Interviewer: The target is a thioredoxin-dependent peroxiredoxin from Variovorax: MTSSAPLFESNDIADAVFAATGVPARAKRVGDLAPDVTLPDAYGRPVRLSDAWHRGPLVLVFYRGGWCGYCNLQLRAWQRQADDLARLGATLLAISPQTPGNSMDTAADNQLAFTVLSDSGLDAANGFDLAFTLPPDLVDFYGTVGTDIPVLNGNGLWVLPVPATYVIDEEGRIRFAHIEEDIRRRAEPLEVLGVIAQMVRDRGVAAVADQGREAGGRL

The starting design is a 63-residue minibinder: MLKELLKEAKKIVKEYLSEEELKEFRKDPDEAHEKIPPELVKIIKDASKEYIKTVLDLIAYLV

Predicted complex (target, then binder):
């Protein structure tokens, strides 16, 4: 038996795309303050991230565009969790480099009810340190498969975010971060919902303690 | 390593995937991936089944 395991370890191959970006080393992570940016929604209306996280836990889902098959699967999986998000008082905002119009098409094609945001200027992707310029070999590959990312996203750039999922608390602090480092792994909505549920429970305990202190101390 | 994987991925796309199969990767990559003809492993000489699977996973991720 001269055959062995594959010439490359599965993790080595999965990491090759993300290692080339440099993003996993520099992306925003748990404990960081989320940058406060304002992006248009699919209708062109401004949405400020801090306005969203002040209303309750905020889930941010960075995706590559409506052309991305795995991104569409992820967005649909999140749509299936819409009732659970609402019960937790949480908001989900999905962010891509697409124009507002292309973002609207993505929402319609996937029957999404949550807000999709247009980051065509890369303010959010750069703020979270997720943005990378595609290297020439990837640009060449996309030319081969007929995926003209600058045109499909509508911003004219060979720049993408590394896909990521964040949960941001009401003070703007990142409590969960999944930055894609493996082509076979995505943030699991149920895992993320578990994090949000724990945050809500913890805030409820803290709020009761504060309320009891105010009532007992000053009145 | 990425350059070599992308070279193989380009070969597979150009020589062994129809435009319809590419559209399926863009719409539902898990489903499209399962429909790839198993004969592809036989066509690509000197490659292990796991290497081909990994290159197909890369194609599904990228498109």

How does it sit?

Designer: Every structure and outcome here is computed, not measured. The binder's first helix lies along target D137, L138, F141, T144 and V145. Its third helix meets target Y70, and its fourth reaches from target F8 and I13 past I183 and R184 to Y142.

Interviewer: Is a mutant with K3S and R26M likely to gain or lose affinity?

Designer: It is predicted to lose affinity. Serine adds a hydrogen bond to target D137, but methionine, in the second helix, cannot make arginine's hydrogen bonds to target T147 and the V145 backbone. That loss may outweigh the gain.

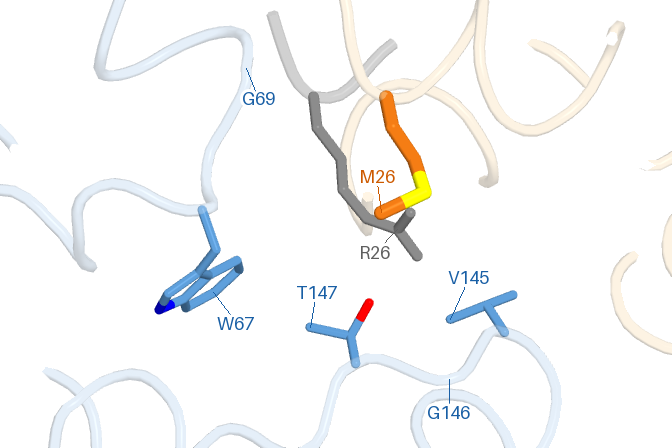
R26M beside target V145 and T147, with the old side chain gray, the new one orange and target residues blue. Dashes in these pictures mark polar contacts in a single prediction; the description keeps to bonds found in a majority of the models.

Interviewer: Would it bind better or worse after L6P, R26V and K27L?

Designer: Far worse, by prediction, with no reliable placement. Originally, binder L6 rests against target L138 and F141, while binder R26 and K27 supply hydrogen bonds. Proline may disrupt the first helix, though its effect isn't isolated.

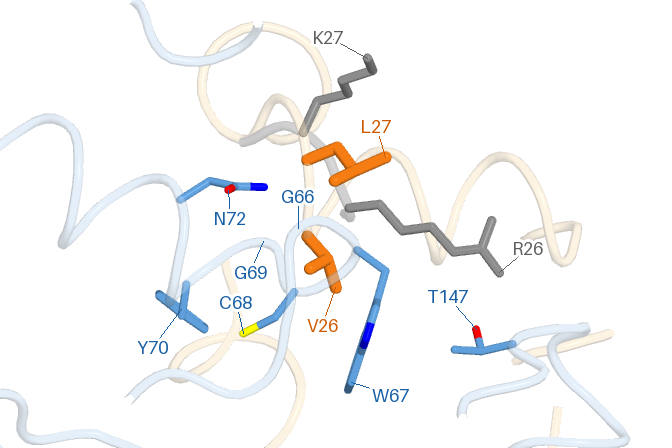
R26V and K27L laid onto the earlier pose, near target W67, Y70 and T147.

Interviewer: Could L6Q with E50D weaken the interaction?

Designer: Yes, a large loss is predicted, and the pose is uncertain. Binder E50 has no stable contact to lose, so I suspect polar glutamine suits the greasy target L138 and F141 poorly.

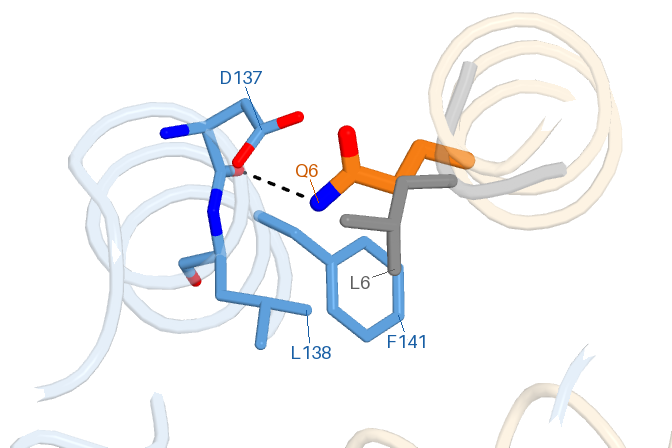
L6Q beside target D137, L138 and F141.

Interviewer: Tell me whether T54I with Y61I gains or loses affinity.

Designer: It loses predicted affinity and finds no dependable pose. These fourth-helix swaps remove the hydroxyls that bond to target R184 and E180, plus the ring lying against target F18, Y70 and I183. Either swap could be responsible.

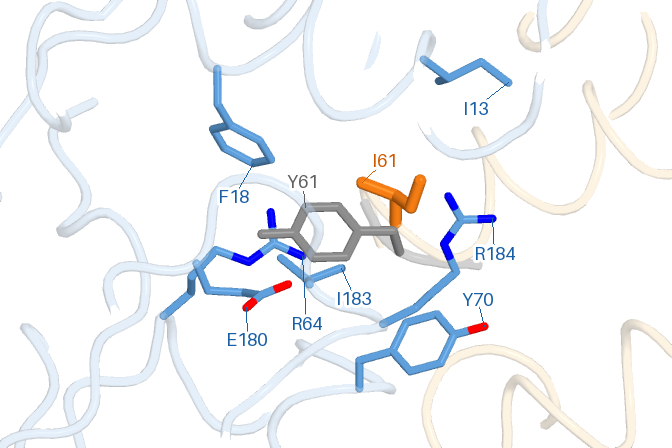
Y61I among target F18, Y70, E180 and I183.

Interviewer: What happens to binding with A47N and D57L?

Designer: It is predicted to improve, making this the working design. In the binder's fourth helix, position 57 trades a salt bridge with target R184 for leucine packing against I183 and R184. Covering that nonpolar surface may be worth more than the charge pair. Binder H33 also gains a hydrogen bond to target Y70, while binder loop position 47 has no lasting contact either way.

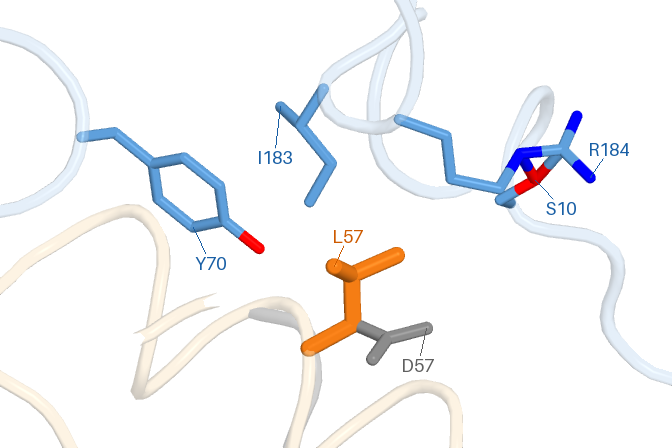
D57L beside target Y70, I183 and R184.

Interviewer: Better or worse after adding L2I and P37A?

Designer: Better in the predictions, so both carry forward. Near the binder's tip, position 2 shifts from target V17 to A16. Binder position 37 stays off the interface, and binder H33 loses its new bond, so the contacts don't readily explain the gain.

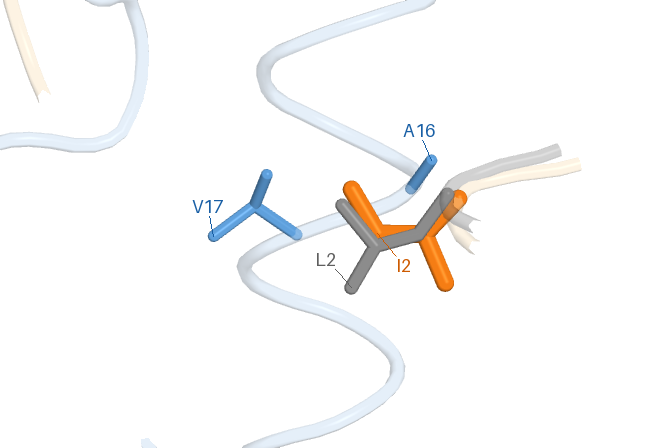
L2I beside target A16 and V17.

Interviewer: Could S48V with L57K weaken binding?

Designer: Yes, the predicted loss is large. Lysine only grazes target Y70 and I183, giving up leucine's packing and bringing positive charge near target R184. That seems the likelier cause, since binder loop position 48 makes no consistent contact.

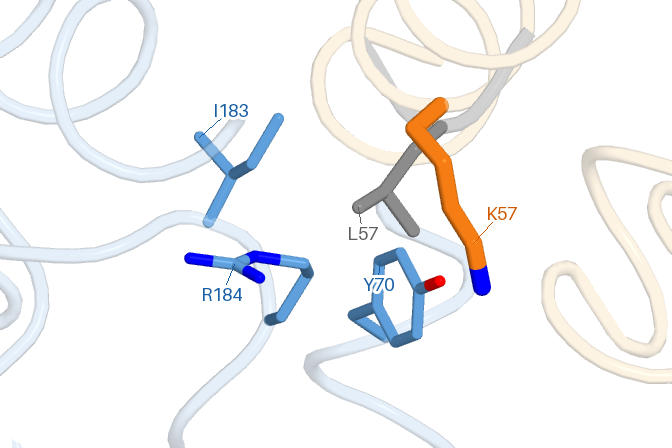
L57K beside target Y70, I183 and R184.

Interviewer: Is V13A with L58V likely to gain or lose affinity?

Designer: A loss is expected. In the first helix, alanine hardly reaches target V145, which valine touches well. Binder V58 settles against target I13, but apparently that doesn't compensate.

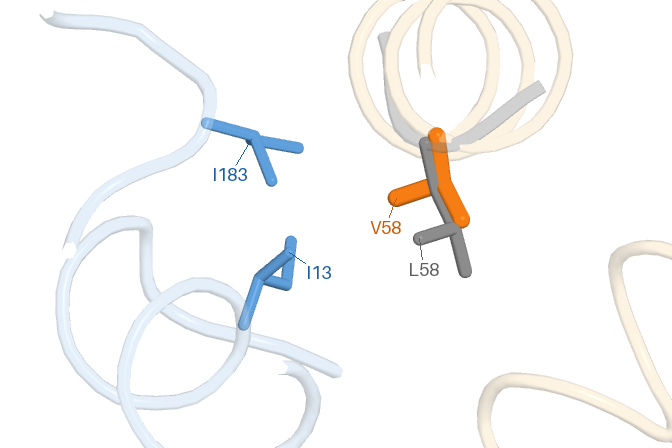
L58V beside target I13 and I183.

Interviewer: Would a mutant with M1Q, K14E and E34K bind more tightly or less?

Designer: More tightly, as modelled, and all three swaps join the working design. On the binder, position 1 loses a faint touch on target A16, position 14 still meets target T144, and position 34 has no regular partner. Binder Y51 gains packing against target I13, which may help, but no single swap can take the credit.

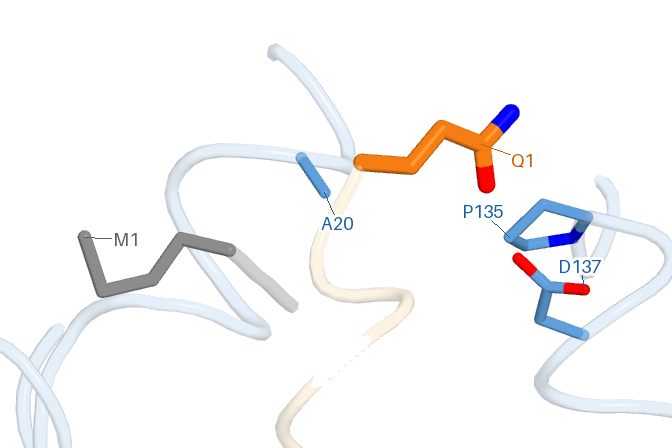
M1Q near target A20, P135 and D137, with the old binder laid onto the new pose.

Interviewer: Against that working design, does Q1M with D46K gain or lose?

Designer: It loses predicted affinity. Methionine reaches target F8, but binder loop position 46 stops brushing target T2, S3 and S4. Binder L5 and Y51 also leave target I13, which may be the greater cost.

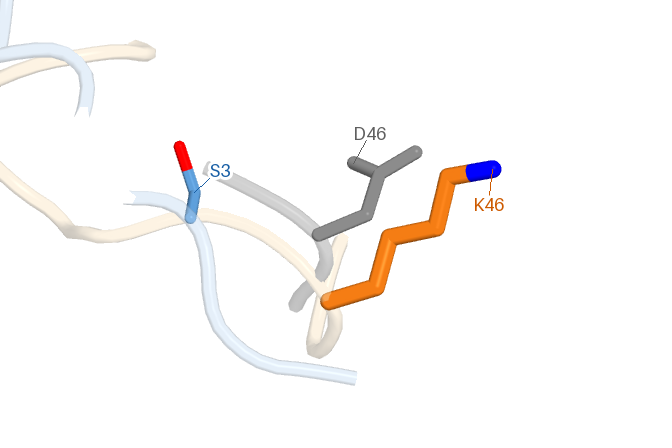
D46K near target S3.

Interviewer: What happens if we go with I2M and P29I?

Designer: Predicted binding gets far weaker, with no trustworthy pose. In the working design, binder I2 fits against target A16, V17 and A20, and binder P29, in the third helix, against target G69, Y70 and L73. Either site may need its particular side-chain shape.

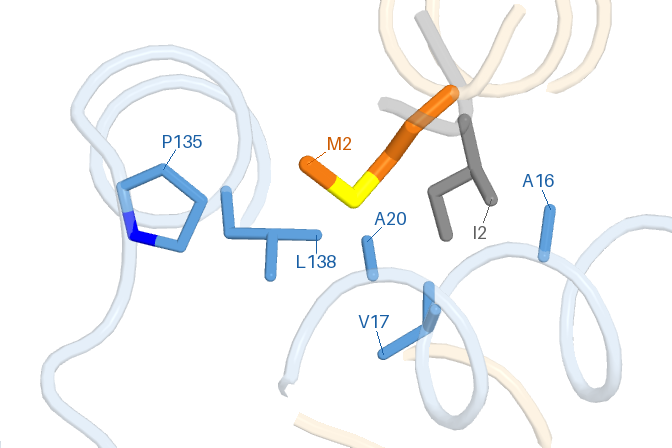
I2M beside target A16, V17 and A20.

Interviewer: Is a mutant with Q1M, T54V and L57E likely to gain or lose?

Designer: To lose affinity, the predictions say. Methionine finds target F8 and valine keeps contact with target I13, but binder Y51 loses it. Glutamate exchanges leucine's packing for a salt bridge to target R184, again suggesting that packing matters more there.

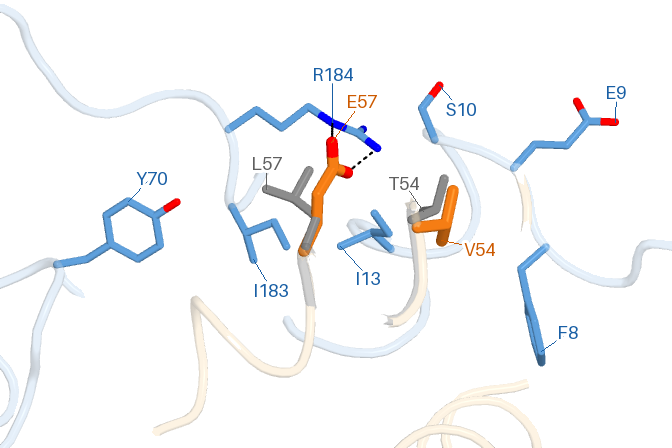
T54V and L57E near target F8, I13, I183 and R184.

Interviewer: Better or worse after K3Y and L62I?

Designer: Far worse, as computed. Binder position 3 still meets target D137, and binder position 62 still meets target L138, F141 and Y142, so their contacts don't explain it. Elsewhere, packing on target I13 and V145 thins, perhaps because the new shapes shift the binder.

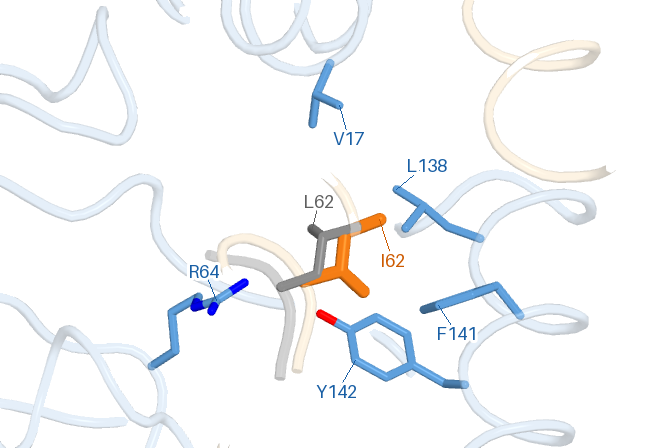
L62I among target L138, F141 and Y142.

Interviewer: Could E14D, D46A and L57Y weaken the interaction?

Designer: Yes, greatly, by prediction. The shorter aspartate scarcely reaches target T144, and alanine loses a light touch on the target's N-terminus. Tyrosine meets target Y70, I183 and R184, yet binder Y51 leaves target I13. The ring may be too bulky, though the other swaps cloud that reading.

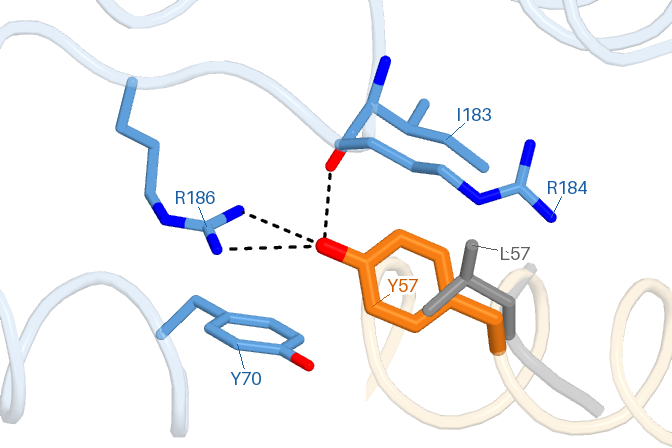
L57Y beside target Y70, I183 and R184.

Interviewer: Does L5I with V63I gain or lose affinity?

Designer: Neither; predicted affinity is about the same, so the working design stays. Binder I5 keeps target I13 and adds F8, while binder I63 keeps target F141 and V145. Both sites seem to tolerate a similar hydrophobic residue.

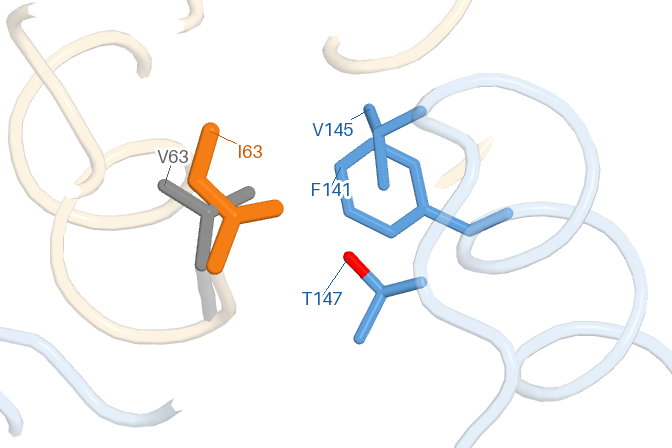
V63I beside target F141, V145 and T147.

Interviewer: What happens with K10H and T54V?

Designer: Modelled binding gets far weaker, and the placement is unreliable. Binder K10 forms a salt bridge from the first helix to target D140, which a shorter, mostly neutral histidine would struggle to keep. T54V also appears in an earlier losing mutant, so it may contribute.

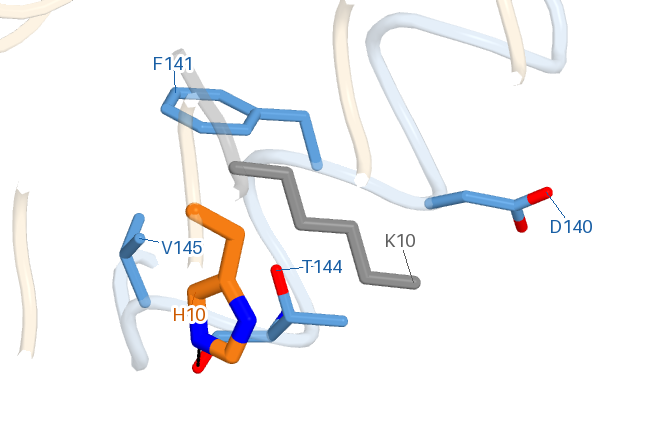
K10H beside target D140, F141 and T144.

Interviewer: Which design comes out best overall?

Designer: The one carrying M1Q, L2I, K14E, E34K, P37A, A47N and D57L. It is predicted to bind far better than the start, with a confidently modelled interface: QIKELLKEAKKIVEEYLSEEELKEFRKDPDEAHKKIAPELVKIIKDNSKEYIKTVLLLIAYLV

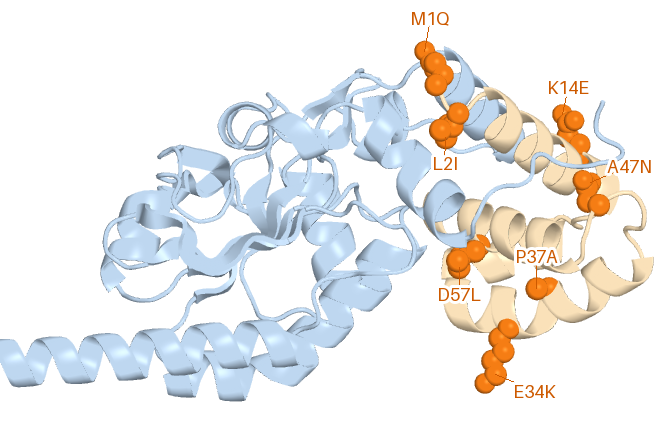
The final complex, with the target pale blue, the binder pale orange and side chains that differ from the start as orange spheres.

Interviewer: So what does this target want from a binder?

Designer: The predictions favor hydrophobic cover over target L138, F141 and V145, supplied by binder L6, V13, L62 and valine or isoleucine at 63. They favor binder I2 against target A16, V17 and A20, and binder L5, Y51 and T54 around target I13. Compact P29 and aromatic Y61 on the binder flank target Y70.

The polar links to keep are binder K10 to target D140, binder R26 to the target V145 backbone, and binder Y61 to target E180. Beside target I183 and R184, the favored designs have leucine at 57 rather than a charged residue or tyrosine.

Because the swaps come in groups, each preference is an inference. Still, the predictions argue against proline or a polar residue at binder position 6, shrinking 13, or assuming that a similar hydrophobic shape will serve at 62.